Target, an HTH LytTR-type domain-containing protein from Putridiphycobacter roseus: MTYRITNDSIIVSRSSMFLTIDSIIRKDTILYKAKVDYNTIDNIDSLQLTNLRNDYYNKCILITSGNEYFVSIKTKKGVKSIHLHHYYLKQVEDLIAEINKLLPEKYAVRYLSEATEQNCN

Starting design, a 68-residue minibinder: MPSALEKLKEPYEITVGGSRFELRREGDFWVLERLSGSREALEEAMTRAEMHFEGENAEDFLLYLEVR

The predicted pose of the binder on its target:
Amino acid sequence: MTYRITNDSIIVSRSSMFLTIDSIIRKDTILYKAKVDYNTIDNIDSLQLTNLRNDYYNKCILITSGNEYFVSIKTKKGVKSIHLHHYYLKQVEDLIAEINKLLPEKYAVRYLSEATEQNCN
Amino acid sequence: MPSALEKLKEPYEITVGGSRFELRREGDFWVLERLSGSREALEEAMTRAEMHFEGENAEDFLLYLEVR
């Protein structure tokens, strides 16, 4: 599932991807689209996600599947990418809370909680 | 709302290291194909293409979240 927020909209998509020997074939299916409140963009910007590391890996978790999150932010200053493997960050929890305000329950993003996951570093 | 796919009018070439790839539209599909070099860079080339065309659609701000 992918979630794209621009100045004016949020788009929820499912990507179907097929890998061949020499190619990648991808189809994005739009599942939901809504307008974005200007306050949402300001709230996301206030999270200062650009100050985070590029990678967060929870060394205490031996399970390799699920709870993997990729966050990319493009602004006039550049692109920041953050990859989380079973890793709890309050800033990412707050980001997902802002995203979920724009979404019906069936498309809501599930994230870790501090009570559910203990980070190891 | 126009998708990034609608912006792809002609094949777009991407170079990753010494490897060359071509992004083209085939109906509703994005097709990234290796022209030369290593196929191991295919996924990175696709990511760069996505960020290029998604960036052209976003005026000043784009947040992308992928959940697996």

The binder meets the target along two strand edges. Its third strand, around W30 to R34, hydrogen-bonds to the backbone of target D22, I24 and R26. Its fourth, L62 to R68, runs between target segments M1 to I5 and N67 to K74. The binder's helix lies against target I24, R26 and V79 and brings acidic side chains to target R4 and R26.

Every structure and every effect on binding described here is predicted by computation, not measured. Each mutant is made from the best design so far, the incumbent, and compared with it.

## L65→K

L65→K, in the binder's fourth strand, is predicted to be harmful. The leucine hydrogen-bonds to the backbone of target Y3 and rests against target Y3, Y69 and V109. With lysine, the complex cannot be modelled with confidence. A charge is probably costly among these aromatic and aliphatic side chains. The starting design remains the incumbent.

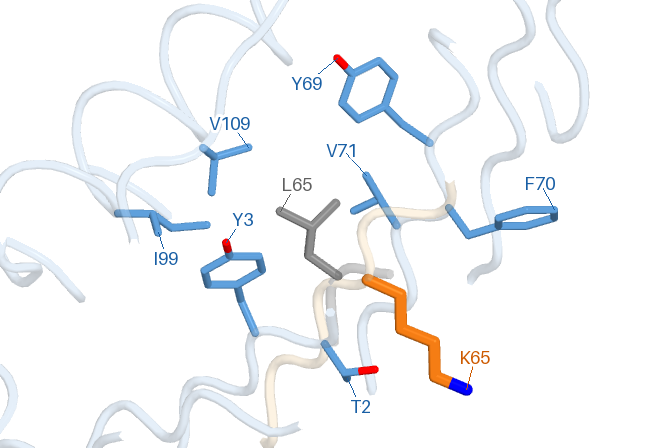
L65→K near target Y3, Y69 and V109, with the old side chain in gray, the new one in orange and target residues in blue. Only one of the repeated predictions is pictured each time, with dashes for its possible hydrogen bonds; the discussion ignores those that don't recur across predictions.

## L65→P

For L65→P the predicted effect is negative, and leucine stays. Again there is no reliable placement of the binder. Proline lacks the backbone NH used in strand pairing and cannot reach as far toward target Y69 and V109. Together, the two mutants suggest that this position needs both a regular strand backbone and a sizeable nonpolar side chain.

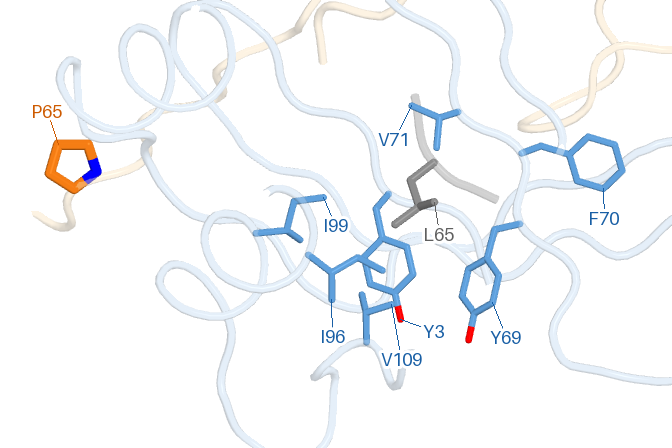
L65→P, laid onto the earlier design's pose, near target Y3, Y69 and V109.

## V67→I

V67→I, near the end of the same strand, is predicted to be harmless but no improvement. Isoleucine keeps valine's backbone bond to target M1 and its contacts with target Y3 and Y69, and also reaches target V109. Meanwhile binder E66 loses touch with target F70. Either β-branched residue seems to suit this spot, and the incumbent keeps valine.

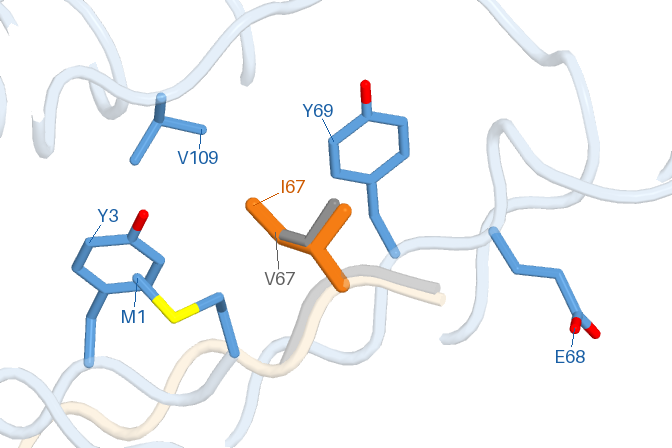
V67→I beside target M1, Y3, Y69 and V109.

## L62→M

L62→M, at the start of the fourth strand, comes out level in the prediction. Like leucine, methionine engages the target only through a backbone bond with K74. Elsewhere, binder E59 gains contact with target T6, and binder E54 loses its salt bridge to target R4. A flexible chain of similar size apparently finds nothing new to hold, and it is not adopted.

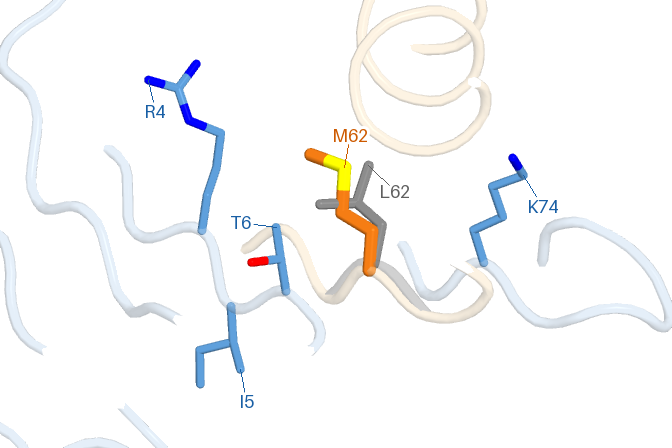
L62→M with target R4, I5, T6 and K74.

## L62→F

L62→F is computed to be favorable. Phenylalanine keeps the backbone bond with target K74, adds one with target I5, and settles among target I5, I41, I44, D45 and I73. Its neighbor, binder F61, gives up target I41, while binder E54 gains a salt bridge to target R26. A broad, rigid ring plausibly fills this isoleucine-rich pocket in a way that leucine and methionine do not. This mutant becomes the incumbent.

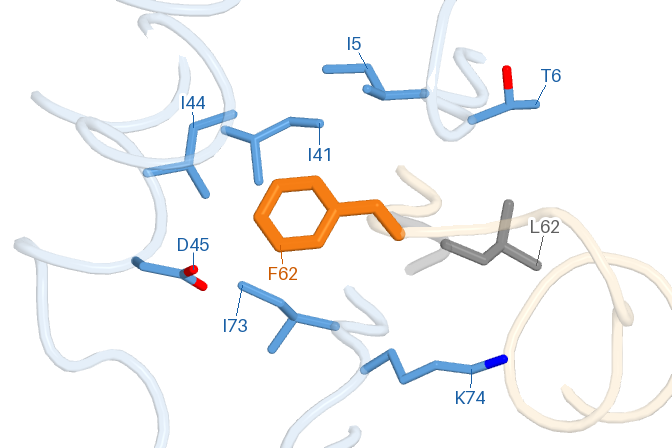
L62→F among target I5, I41, I44, D45, I73 and K74.

## E54→D

In the binder's helix, E54→D comes out behind in the prediction. Glutamate forms a salt bridge with target R26, though it lies near the like charge of target D28. The shorter aspartate pairs with target R4 instead, and binder E50 also loses its close packing against R26. Reduced reach may matter, as may aspartate's poorer fit to a helix. E54 is retained.

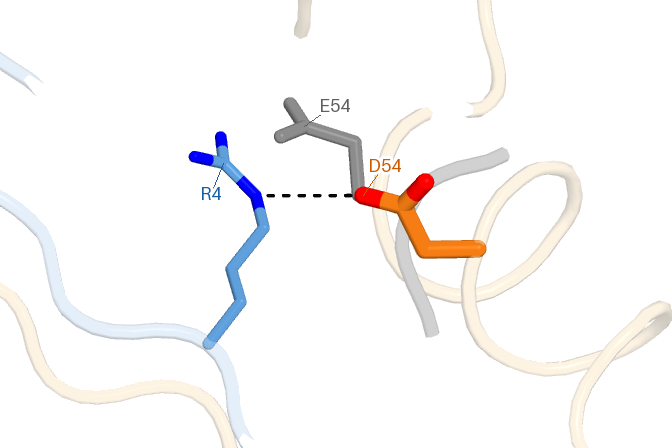
E54→D near target R4, with the old binder laid onto the new pose.

## E56→T

The predicted effect of E56→T, at the end of the helix, is negative. Glutamate lies against target V79, whereas threonine only grazes target K74. Binder E54 also loses its salt bridge to target R26. The short, branched threonine probably cannot supply the reach of glutamate's carbon chain, and it is less suited to a helix. The incumbent is unchanged.

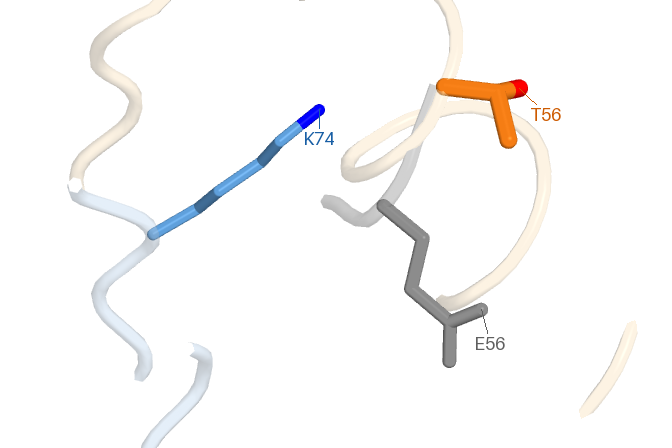
E56→T near target K74, with the old binder laid onto the new pose.

## F61→Y

F61→Y, in the loop before the fourth strand, is computed to be unfavorable. In the incumbent, the phenylalanine contacts target S72, I73, K74 and V79. Tyrosine leaves all of these for target R4, and binder F62 loses contact with target D45. The added hydroxyl may be hard to accommodate without a hydrogen-bond partner, displacing the ring. Phenylalanine stays.

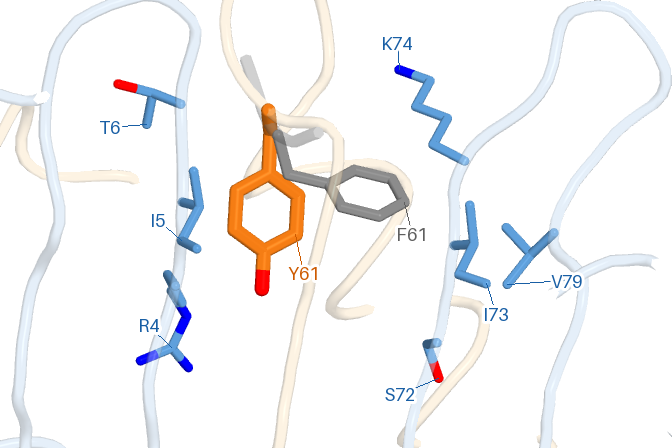
F61→Y with target R4, S72, I73, K74 and V79.

## L32→V

L32→V, in the third strand, is predicted to be helpful. Both residues hydrogen-bond to the backbone of target I24, but valine also nestles against that residue. Binder L42 gains contact with target L19 as well. Valine favors strand geometry, and its compact shape may let the two surfaces fit more closely. V32 joins F62 in the new incumbent.

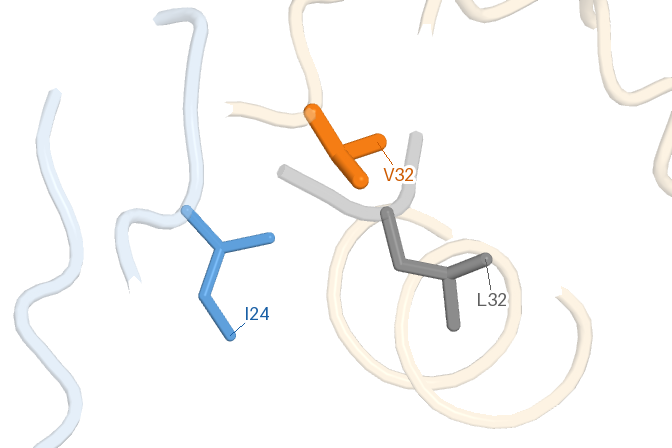
L32→V beside target I24.

## W30→Y

W30→Y, on the same strand, comes out behind in the prediction. Tryptophan both bonds to the backbone of target R26 and lies against the residue, while tyrosine keeps only the backbone bond. Binder L42 loses target L19, and binder E54 loses its salt bridge to R26. The larger indole ring likely offers the arginine a better surface, so W30 is kept.

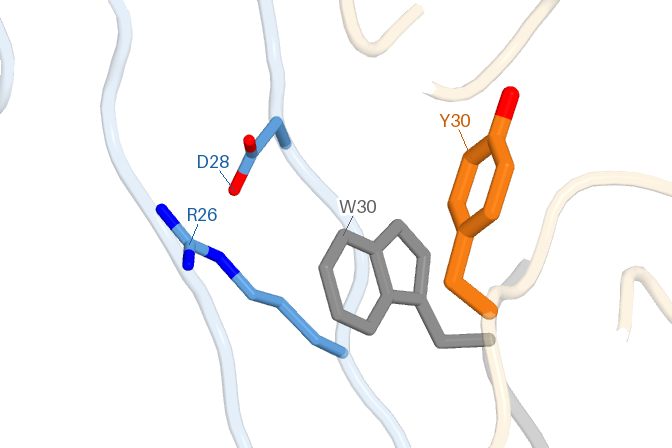
W30→Y near target R26 and D28.

## E50→V

For E50→V, in the helix, the predicted effect is strongly positive. Glutamate touches target R26 and forms a salt bridge with it. Valine keeps the touch without the charge, and binder E54 also loses its bridge to R26. New contacts appear along the helix, where binder E43 meets target I24, binder E44 meets target F70, and binder M46 meets target I25.

Salt bridges must repay the cost of stripping water from their charges. A small nonpolar residue may avoid that cost here and let the helix sit better. The incumbent now carries V32, V50 and F62.

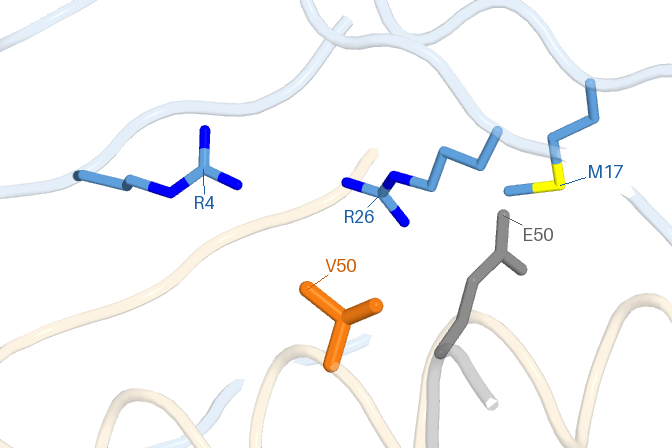
E50→V with target R4, M17 and R26.

## A58→L

A58→L, in the loop after the helix, is predicted to be harmful. Both residues hydrogen-bond to target K74 through their backbone, and leucine's extra bulk gains no contact. Binder D60 loses its hydrogen bond to target N7, and binder F62 and L63 lose contact with target K74 and I44, respectively. The larger side chain may disturb the loop. Alanine stays.

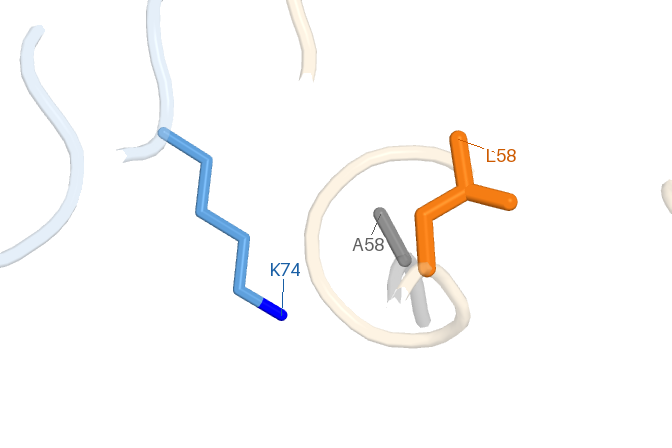
A58→L beside target K74.

## G55→A

G55→A, late in the helix, makes no real difference in the prediction. Glycine's backbone hydrogen bond to target K74 gives way to a contact between alanine and target V79. Binder F62 and L63 again lose target K74 and I44, so those losses alone need not be costly. The exchange looks roughly even, and the incumbent keeps glycine.

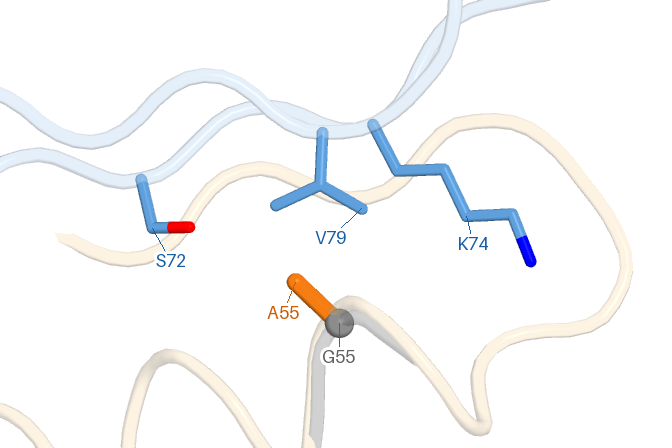
G55→A near target S72, K74 and V79.

## E22→R

E22→R, in the binder's second strand, is computed to be strongly unfavorable and is not carried forward. Neither residue makes a lasting contact with the target. Binder R68 loses its salt bridge to target E68, among other distant shifts, but the contacts do not explain so large an effect. One possibility is that reversing the charge near the binder's own R20 and R24 unsettles its sheet.

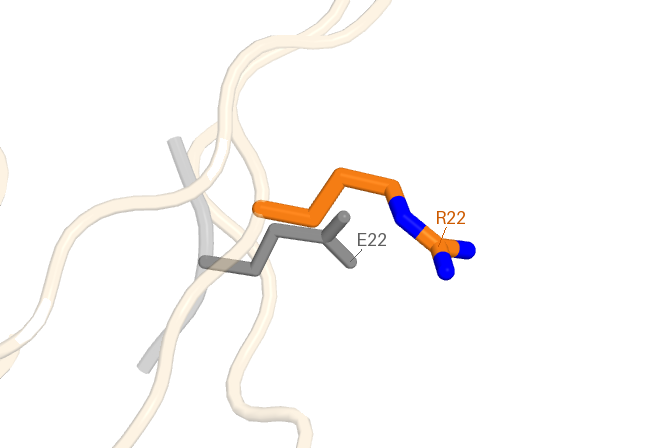
E22→R, with no target residue close enough to be drawn.

## T15→E

The predicted effect of T15→E, in the first strand, is neutral. Threonine and glutamate both stay clear of the target, although binder R39 gains a hydrogen bond to the backbone of target T20 and a contact with target I21. This position appears to tolerate an added charge without profiting from it. T15 remains.

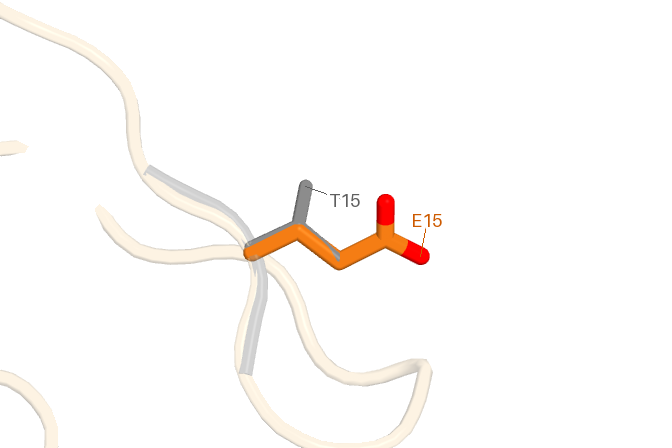
T15→E, with no target residue near enough to appear.

## L63→A

L63→A, in the fourth strand, is predicted to be harmless, with no gain. Leucine reaches into a nonpolar cluster of target I5, I44, I73, L95 and I99. Alanine gives up that packing and keeps only the backbone bond with I5. The contacts do not explain why this costs so little, though strand pairing may be the position's main contribution. The incumbent keeps leucine.

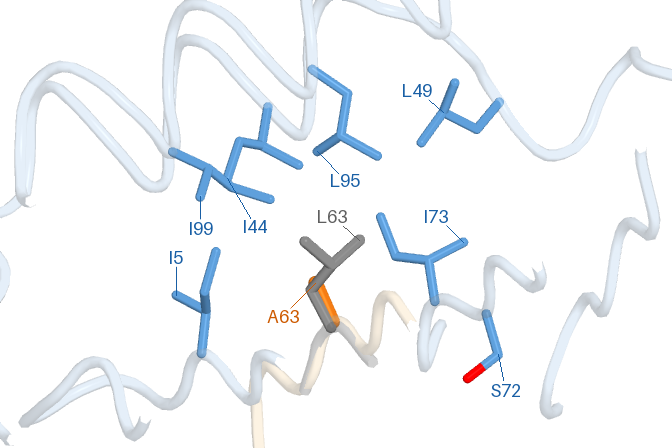
L63→A with target I5, I44, I73, L95 and I99.

## The resulting design and what the target favors

The overall best design carries L32→V/E50→V/L62→F and comes out far ahead of the start in the prediction, with a confidently modelled interface.

Final sequence: MPSALEKLKEPYEITVGGSRFELRREGDFWVVERLSGSREALEEAMTRAVMHFEGENAEDFFLYLEVR

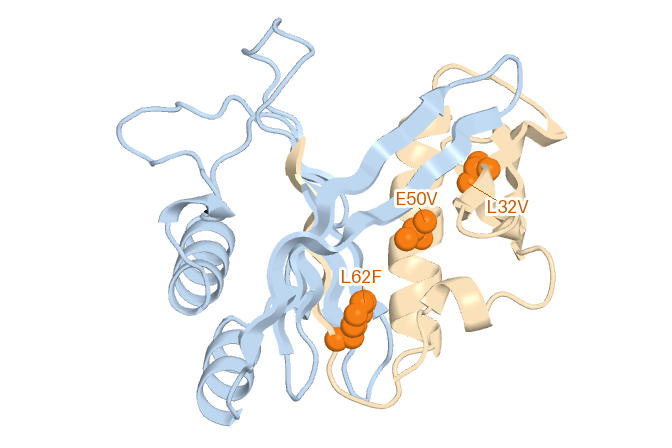
The whole final complex, with the target in pale blue, the binder in pale orange and the side chains that differ from the start as orange spheres.

The predictions favor a binder that pairs with the target's strand edges. Binder positions 30, 32 and 34 bond to target R26, I24 and D22, while positions 62 to 68 pair with the target's M1 to I5 and N67 to K74 segments. Binder position 65 favors leucine against target Y3, Y69 and V109, and position 67 accepts valine or isoleucine. Position 63 tolerates alanine despite its nonpolar surroundings.

Phenylalanine is favored at both binder positions 61 and 62, though their roles vary between models. In the final complex, F61 occupies the pocket of target I5, I41, I44 and I73, while F62 lies against target R4, T6 and K74. Around target I24 and R26, the predictions favor compact valines at binder positions 32 and 50 and a broad tryptophan at 30, even at the price of salt bridges to R26.

They also favor keeping glutamate at binder positions 54 and 56, and at 22, although it lies off the interface. The changes they disfavor are lysine or proline at 65, tyrosine at 30 or 61, shorter side chains at 54 or 56, leucine's bulk at 58, and arginine at 22.